# An antibody Fv against a Streptomyces zinc finger protein

The starting design is an antibody Fv that closes around a loop of its target, a zinc finger protein from Streptomyces. All structures and binding effects here come from computation, not measurement.

Target: MTEIVVYELDRPAAAPGGTQRRVRRVHVAPAAPGSHTVAGPRTLCGKDTFAMETTGLRPSEHPGEPWYPTEHASVACPDCDAVMEV

Starting design: VH: QVQLQESGPGLVKPSETLSLTCTVSGYSIISGDVWGWIRQPPGKGLEWIGSILFLELTRYNPSLKTRVTISVDTSKNQFSLKLSSVTAADTAVYYCARGEFDDDDDGGSDAHAFQIWGQGTMVTVSS VL: QSALTQPPSASGSPGQSVTISCTGTSSDIEGSLAASWYQQHPGKAPKLMIYETSERPSGVPDRFSGSKSGNTASLTVSGLQAEDEADYYCSSLLDSRTNVFGGGTKLTVL

Predicted starting complex, target first:
Amino acid sequence: MTEIVVYELDRPAAAPGGTQRRVRRVHVAPAAPGSHTVAGPRTLCGKDTFAMETTGLRPSEHPGEPWYPTEHASVACPDCDAVMEV
Amino acid sequence: QVQLQESGPGLVKPSETLSLTCTVSGYSIISGDVWGWIRQPPGKGLEWIGSILFLELTRYNPSLKTRVTISVDTSKNQFSLKLSSVTAADTAVYYCARGEFDDDDDGGSDAHAFQIWGQGTMVTVSS
Amino acid sequence: QSALTQPPSASGSPGQSVTISCTGTSSDIEGSLAASWYQQHPGKAPKLMIYETSERPSGVPDRFSGSKSGNTASLTVSGLQAEDEADYYCSSLLDSRTNVFGGGTKLTVL
């Protein structure tokens, strides 16, 4: 199964300066059926992806590394991380 | 109390652009909001047209996406729909709606559900 | 044509319970179904009755309940009343970018 990294973003009004929304949490979702680039409707932790930003990052393309980008390690979703360990 | 009201021409000629505005009252549009357009041909079911989230993130029904634009004007407390190149198949009641969004710990949960709807406006595409 | 399949009609007598199904395909929404349900009376806008599978908005009577099993979401209306006669639509995400409505079910109270 192909997974895609997705970002939960801060509300636009909450960010200092307001122009670029900060990544609040990093999740992972199965890819939508028949796609490598569109995330499915829910993350591995069960959250709705409709308001999340889909990335171009697919963990299967980097075996042996963490599923999340290292610059966002502090906001990696622990529930998604637990599912990825199995 | 939040109210939504659709406005725009009720008759549009084929090949032209359908243009509707939703005016929001009793509430000021903020960057955390989710807004949508839904249509219903006479005697038929509901069809999601598209949504705009957080003033900037658009989601469009794939069957309409090349013809649809949704935008927000916060200064007028309005959001709008443009549907280009219309045909008779675009004849429908058009609803604007506000999405259910709870920005607590779970962020983004159920952002596709619509809690508050306008009354709907009939748009007929005819020569 | 909709990825969510509803029966075209359902019926029950006053005081009975009726269940309306909403079934996704196994390839499109398997395991991820989280349906919303809308009630629509003739000439009126839809009203949200259930969101996130089983949650009721404030003001919706508890005789309306939602559930799911596998790829099928269900709306159950218990203690049927005449005003429950309406069209009912389910809705869910197909993917992170695509919302969809079911084809609708006309509920008749006999």

Numbering runs sequentially along each chain rather than following an antibody scheme. HC and LC mark the binder's heavy and light chains; residues without a chain label are the target's.

HC Trp48, Ser51, Leu53, Arg59, Ala111 and His112 surround Phe50, together with LC Leu93. Nearby, LC CDR3 lies along Val38 and Ala39, while HC Asp103 forms a salt bridge with Arg11. Each mutant is compared with the reference, the best design so far.

## The CDR3 loops and their neighbours

Would you expect HC p.Asp104Trp with LC p.Asp95Met to improve, impair or maintain binding?

Result: It is predicted to impair binding severely. In the reference, HC Asp104 grazes Arg24 and LC Asp95 rests on Val38. With two larger, uncharged side chains, the model finds no reliable pose, and neither change can be singled out.

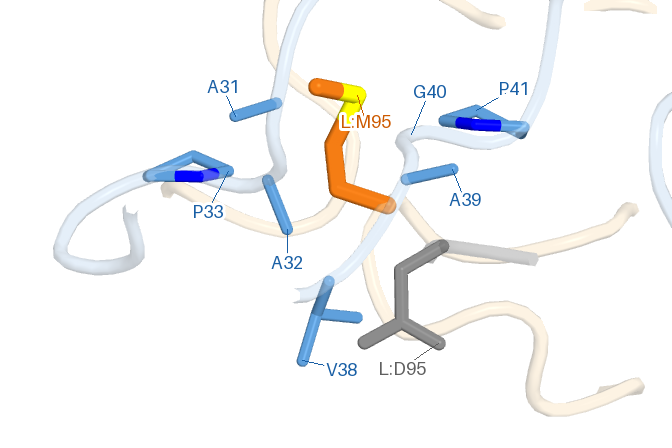
LC p.Asp95Met near Val38 and Ala39, with the old side chain gray, the new one orange and target residues blue. Only one of the repeated predictions is pictured each time, with dashes for its possible hydrogen bonds; the text goes by what most predictions agree on, which may be fewer bonds.

Suppose HC p.Ser109Leu and LC p.Ser96Thr were present. Would this be a poorer binder?

Result: Yes, a far poorer one is predicted. HC Ser109 only brushes Asp48, but LC Ser96 hydrogen-bonds to the Ala39 backbone and packs against Thr49. Threonine keeps the hydroxyl, yet the mutant has no dependable pose to show what goes wrong.

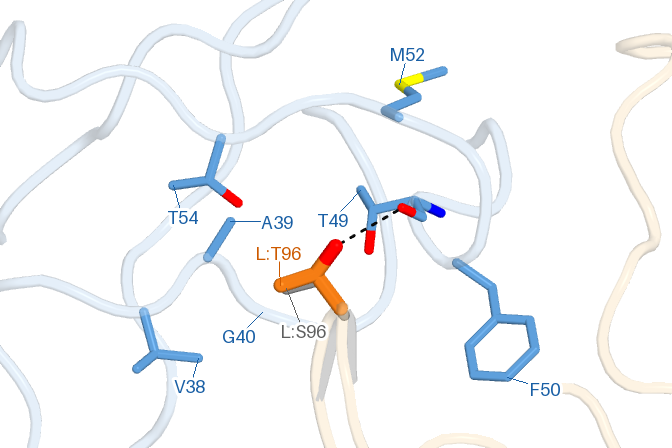
LC p.Ser96Thr beside Ala39 and Thr49.

What do HC p.Asp103Val and HC p.Asp105Trp do to binding?

Result: They sharply weaken predicted binding. Valine cannot keep the Arg11 salt bridge, and tryptophan adds bulk at the edge of Glu8, Arg24 and Arg25. Either might explain the lack of a settled pose.

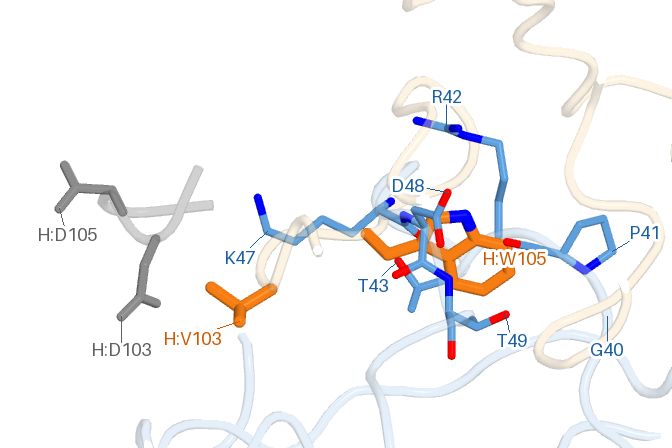
HC p.Asp103Val and p.Asp105Trp laid onto the reference pose, with Arg42, Lys47 and Asp48.

Does combining HC p.Ser51Tyr with LC p.Ser27Leu, p.Ser32Trp and p.Asp95Leu undermine what the reference does well?

Result: Yes, badly, by prediction. HC Ser51 fits against Phe50 and LC Ser32 against Pro41, so large rings may crowd both sites. With four changes and no trustworthy pose, that remains an inference.

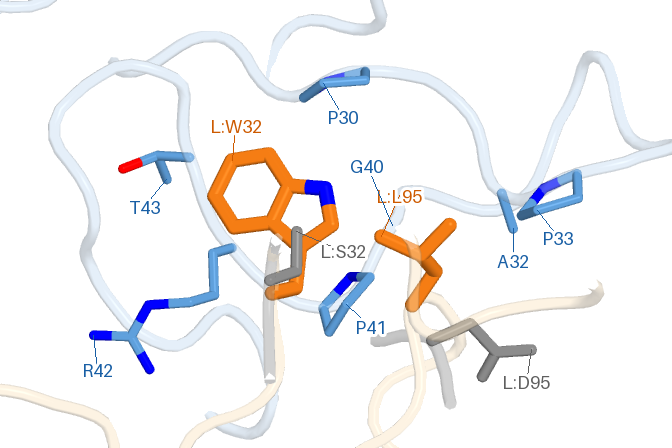
LC p.Ser32Trp and p.Asp95Leu laid onto the reference pose, near Pro33 and Pro41.

## Around Phe50 and Pro41

Say you are deciding whether to order HC p.His112Met with LC p.Leu93Met. Is it expected to bind better or worse?

Result: Worse; predicted binding drops. Both methionines still pack on Phe50, but the histidine's hydrogen bond to Asp48 disappears. A new bond from the HC Ala111 backbone to Asp48 apparently does not compensate.

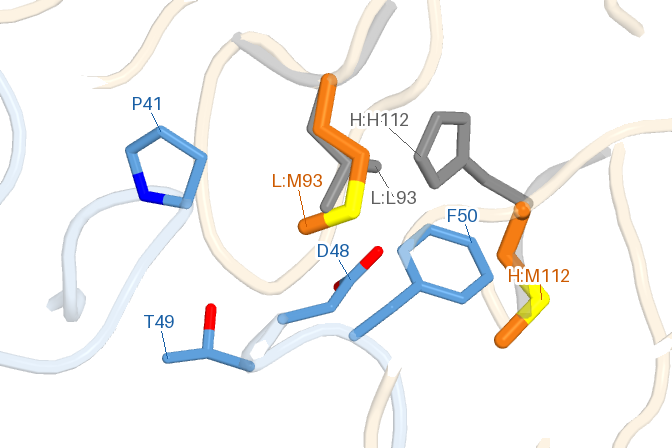
HC p.His112Met and LC p.Leu93Met around Asp48 and Phe50.

Would LC p.Leu93Phe with LC p.Arg97Lys improve, impair or maintain predicted binding?

Result: It is expected to impair binding greatly, with no convincing pose. LC Leu93 touches both Pro41 and Phe50, where a rigid ring may fit poorly. The lysine keeps the charge of LC Arg97, which lies on Val38, but could also contribute.

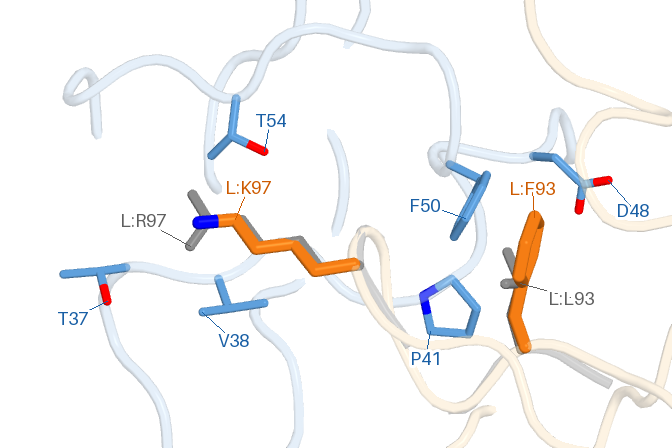
LC p.Leu93Phe and p.Arg97Lys with Val38, Pro41 and Phe50.

With HC p.Gly108Ser and LC p.Leu93Tyr, would the Fv become a poorer binder?

Result: Yes, the model expects so. The tyrosine reaches Pro41 and Asp48 but gives up Phe50, and the serine makes no lasting contact. HC Ser51 and His112 also leave Phe50, and the histidine loses its bond to Asp48. Despite new backbone bonds to Arg11 and Asp48, the pocket appears disrupted.

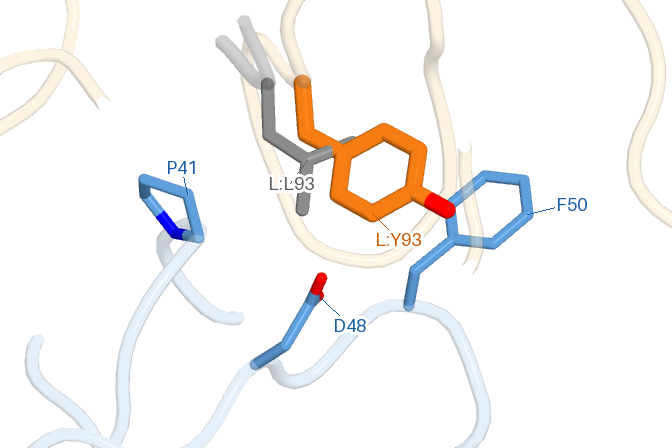
LC p.Leu93Tyr with Pro41, Asp48 and Phe50.

What do LC p.Leu94His and LC p.Asp95Gly do to binding?

Result: They greatly weaken modelled binding, leaving the pose unresolved. LC Leu94 hardly meets Pro41, while glycine removes the side chain resting on Val38 and may loosen the loop.

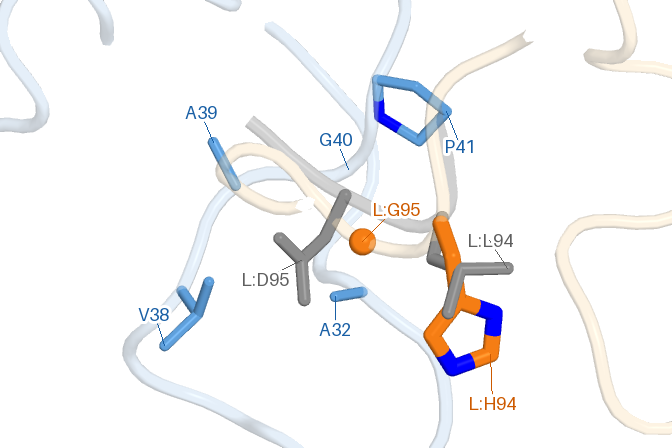
LC p.Leu94His and p.Asp95Gly along Val38 to Pro41.

Do HC p.Asp105Leu and LC p.Ser96Val undermine the reference?

Result: Yes, a large loss is predicted, with no reliable pose. Valine removes the hydroxyl that bonds to Ala39, and leucine removes a charge near Arg24 and Arg25. Their separate effects are unknown.

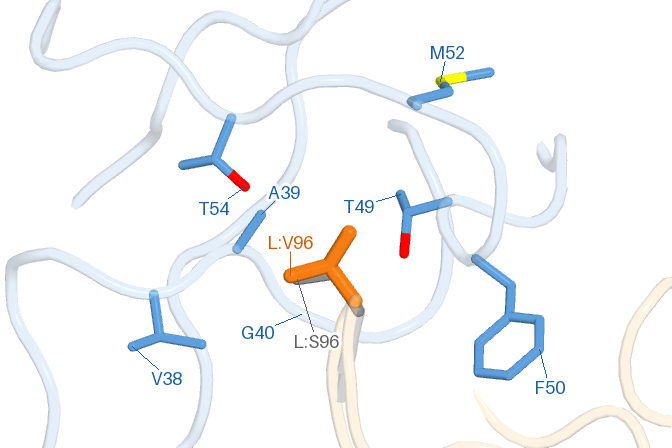
LC p.Ser96Val among Ala39, Thr49 and Met52.

If you ordered HC p.Phe54Met, p.Gly107Arg and p.Ala111Thr with LC p.Asp95Phe, should you expect better or worse binding?

Result: Far worse, by prediction. The mutant gives up a ring that packs on Pro12, Arg21 and Ala51, and adds bulk beside Phe50 and Val38. No credible pose remains to tell these effects apart.

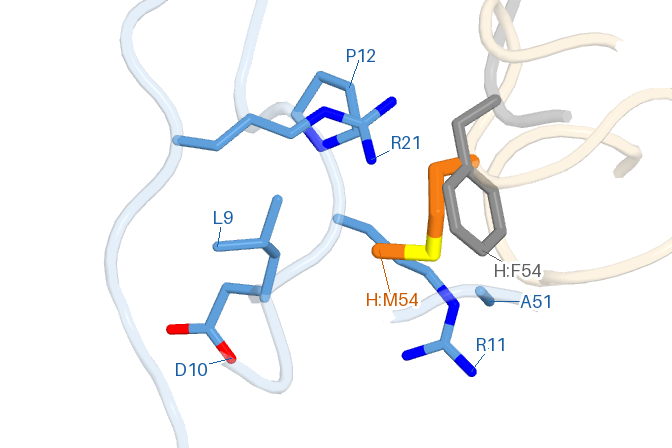
HC p.Phe54Met near Pro12, Arg21 and Ala51.

## The charged rim

Would HC p.Asp110Thr with LC p.Ala34Val improve, impair or maintain predicted binding?

Result: It is predicted to improve binding, and this mutant becomes the reference. HC Asp110 sits close to Asp48, so neutral threonine plausibly relieves repulsion. Valine turns a glancing touch on Arg42 into packing, and HC Phe54 gains contact with Leu9. Either change, or both, may be responsible.

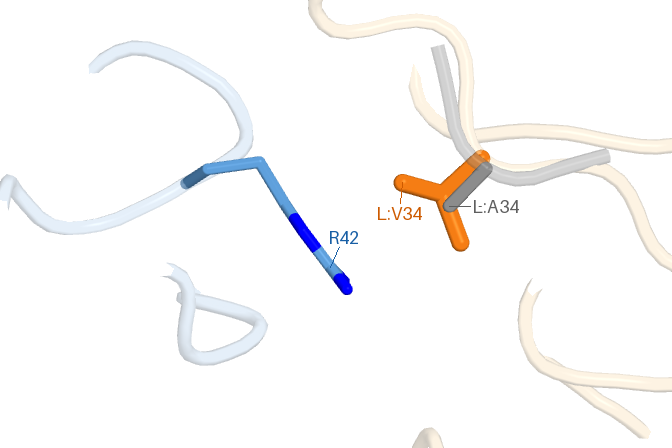
LC p.Ala34Val beside Arg42.

Suppose HC p.Gly108Arg and LC p.Glu30Gly were added. Would this be a poorer binder?

Result: Yes, a poorer one is predicted. Neither position holds a steady contact before or after, and HC Phe54 merely trades Leu9 for Pro12. The contacts do not explain the loss.

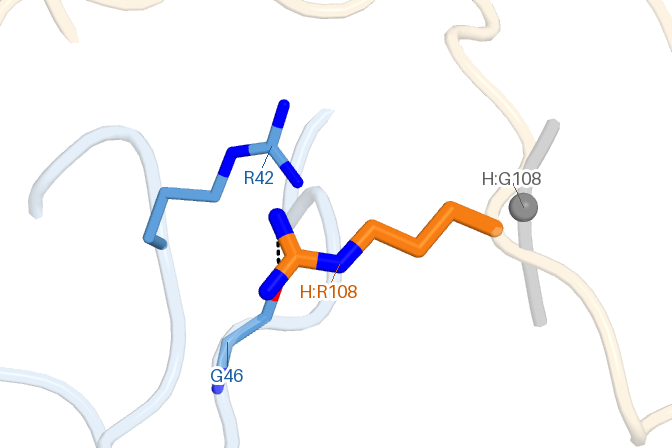
HC p.Gly108Arg with Arg42 and Gly46.

What do HC p.Arg59Lys and p.Gly108Arg, together with LC p.Asp95Asn and p.Arg97Glu, do to binding?

Result: They strengthen predicted binding, and all four carry forward. This time HC Arg108 forms a salt bridge with Glu8 and bonds to the Leu9 backbone, although it also nears the like-charged Arg24. LC Glu97 packs on Val38 and hydrogen-bonds to Thr54, both of which the arginine only skims.

HC Lys59 preserves the bonds to the Phe50 and Met52 backbone, and LC Asn95 stays on Val38. HC Phe54 lets go of Leu9, and HC Ala111 of Phe50. Since HC Arg108 also appears in the previous mutant, any benefit from it seems to depend on context.

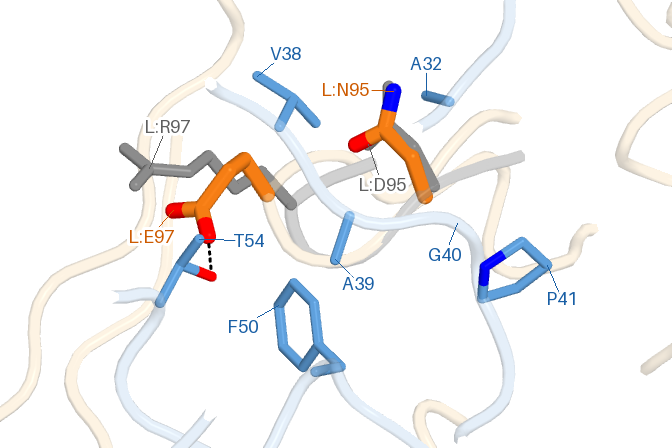
LC p.Asp95Asn and p.Arg97Glu near Val38 and Thr54.

Do HC p.Asp33Glu and HC p.Lys59Phe undermine what this reference does well?

Result: Yes, severely in the model, which cannot place the Fv with confidence. HC Asp33 has no steady contact here, so the likelier cause is that phenylalanine cannot donate the lysine's hydrogen bonds to the target backbone.

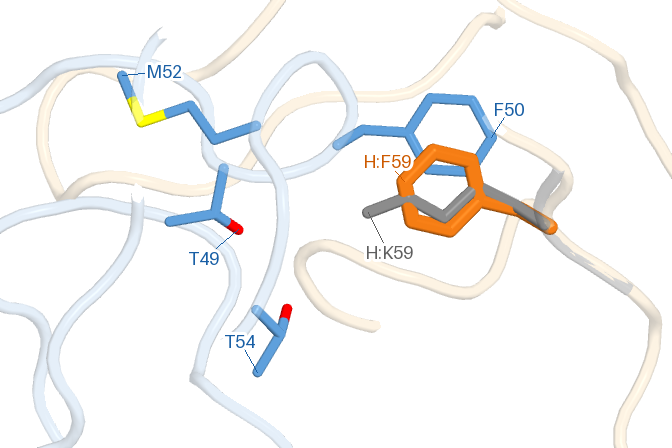
HC p.Lys59Phe laid onto the reference pose, beside Phe50 and Met52.

You are weighing an order for HC p.Asp103Gly with LC p.Leu94Phe. Is it expected to bind better or worse?

Result: Worse; computed binding falls. Glycine forfeits the Arg11 salt bridge, while the new ring, like the leucine, scarcely reaches Pro41. HC Phe101 gains packing on Ala51, but the lost charge pair probably matters more.

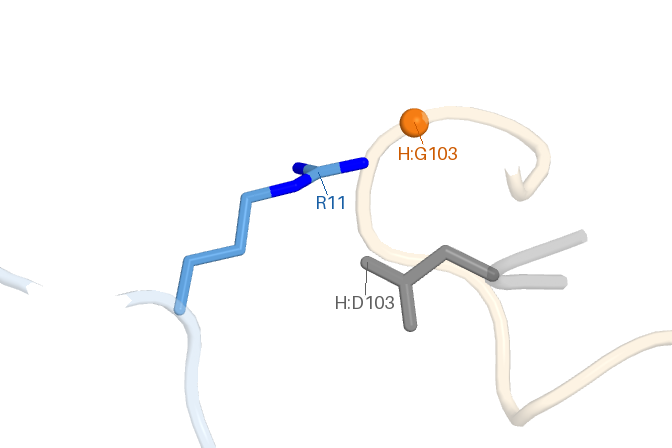
HC p.Asp103Gly near Arg11, with the reference binder laid onto the mutant's pose.

## The Ala39 to Thr54 patch and the opposite flank

Would HC p.Phe101Tyr with LC p.Ser96Ile improve, impair or maintain predicted binding?

Result: Predicted binding improves, making this the reference. HC Phe101 only grazes Arg11, whereas tyrosine hydrogen-bonds to Glu8 and packs on Ala51. Isoleucine keeps the backbone-to-backbone bond with Ala39 and extends packing from Ala39 and Thr49 to Val6, Met52 and Thr54.

The serine's side-chain bonds go, as do the LC Glu97 packing on Val38 and bond to Thr54. Filling this patch plausibly repays those losses, though the tyrosine may share the credit. The earlier threonine and valine mutants carry other changes, so they do not show that branching is harmful here.

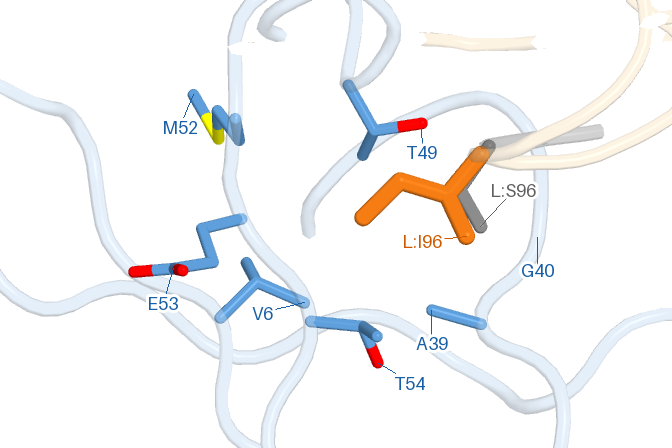
LC p.Ser96Ile among Val6, Ala39, Thr49, Met52 and Thr54.

Suppose HC p.Ser31Leu and LC p.Ser27Gly were present. Would this be a poorer binder?

Result: No, it is predicted to be about as good, and the reference stays. The leucine brushes Pro12 and Ala13 as well as Arg11, and the glycine still just skims Pro33. Both positions look peripheral.

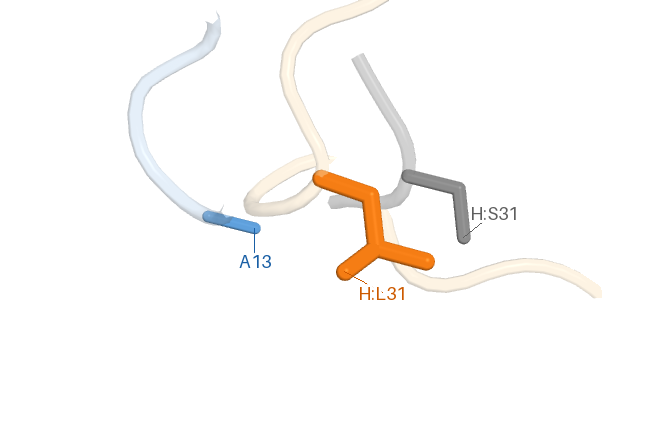
HC p.Ser31Leu near Ala13.

What do HC p.Lys59Val and LC p.Glu97Gln do to binding?

Result: They weaken predicted binding drastically, with no dependable pose. LC Glu97 now makes only faint contacts, so suspicion falls on valine, which cannot replace the lysine's bonds to the Phe50 and Met52 backbone.

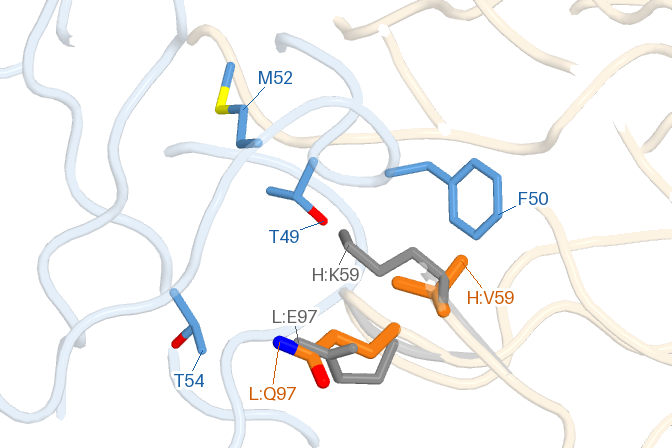
HC p.Lys59Val and LC p.Glu97Gln laid onto the reference pose, near Phe50, Met52 and Thr54.

## What the target wants

The best design carries HC p.Arg59Lys, p.Phe101Tyr, p.Gly108Arg and p.Asp110Thr, with LC p.Ala34Val, p.Asp95Asn, p.Ser96Ile and p.Arg97Glu. Its modelled interface is confident, and it is predicted to bind far better than the start.

Final design: VH: QVQLQESGPGLVKPSETLSLTCTVSGYSIISGDVWGWIRQPPGKGLEWIGSILFLELTKYNPSLKTRVTISVDTSKNQFSLKLSSVTAADTAVYYCARGEYDDDDDGRSTAHAFQIWGQGTMVTVSS VL: QSALTQPPSASGSPGQSVTISCTGTSSDIEGSLVASWYQQHPGKAPKLMIYETSERPSGVPDRFSGSKSGNTASLTVSGLQAEDEADYYCSSLLNIETNVFGGGTKLTVL

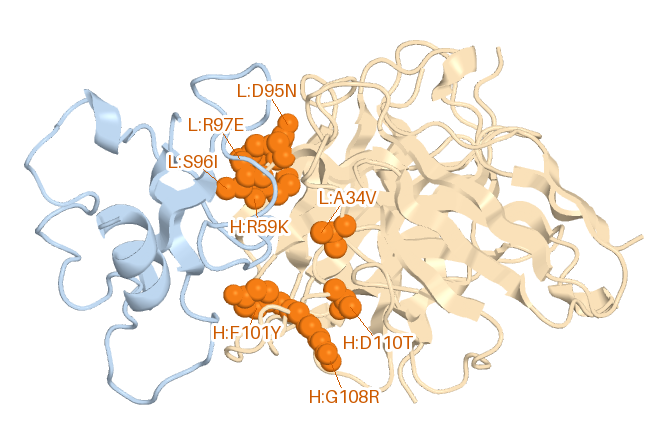
The final complex, with the target pale blue, the binder pale orange and changed side chains as orange spheres.

No change is tested alone, so these lessons are inferences. The predictions favor a close-fitting pocket for Phe50, with a small residue at HC 51, leucine at LC 93 and HC His112 bonded to Asp48. HC 59 needs a long hydrogen-bond donor, lysine or arginine, for the target backbone.

Around that core, they favor isoleucine at LC 96, valine at LC 34 against Arg42, tyrosine at HC 101 reaching Glu8, and aspartate or asparagine at LC 95. Acidic residues suit the target's arginines, although partners shift: in the final model HC Asp33 pairs with Arg11 and HC Asp103 with Arg24, despite nearby Glu8. The HC Arg108 salt bridge does not persist there.

The predictions argue against negative charge at HC 110 beside Asp48, aromatic rings at LC 93, and hydrophobic replacements for HC 59, LC 95 or the aspartates at HC 103 to 105.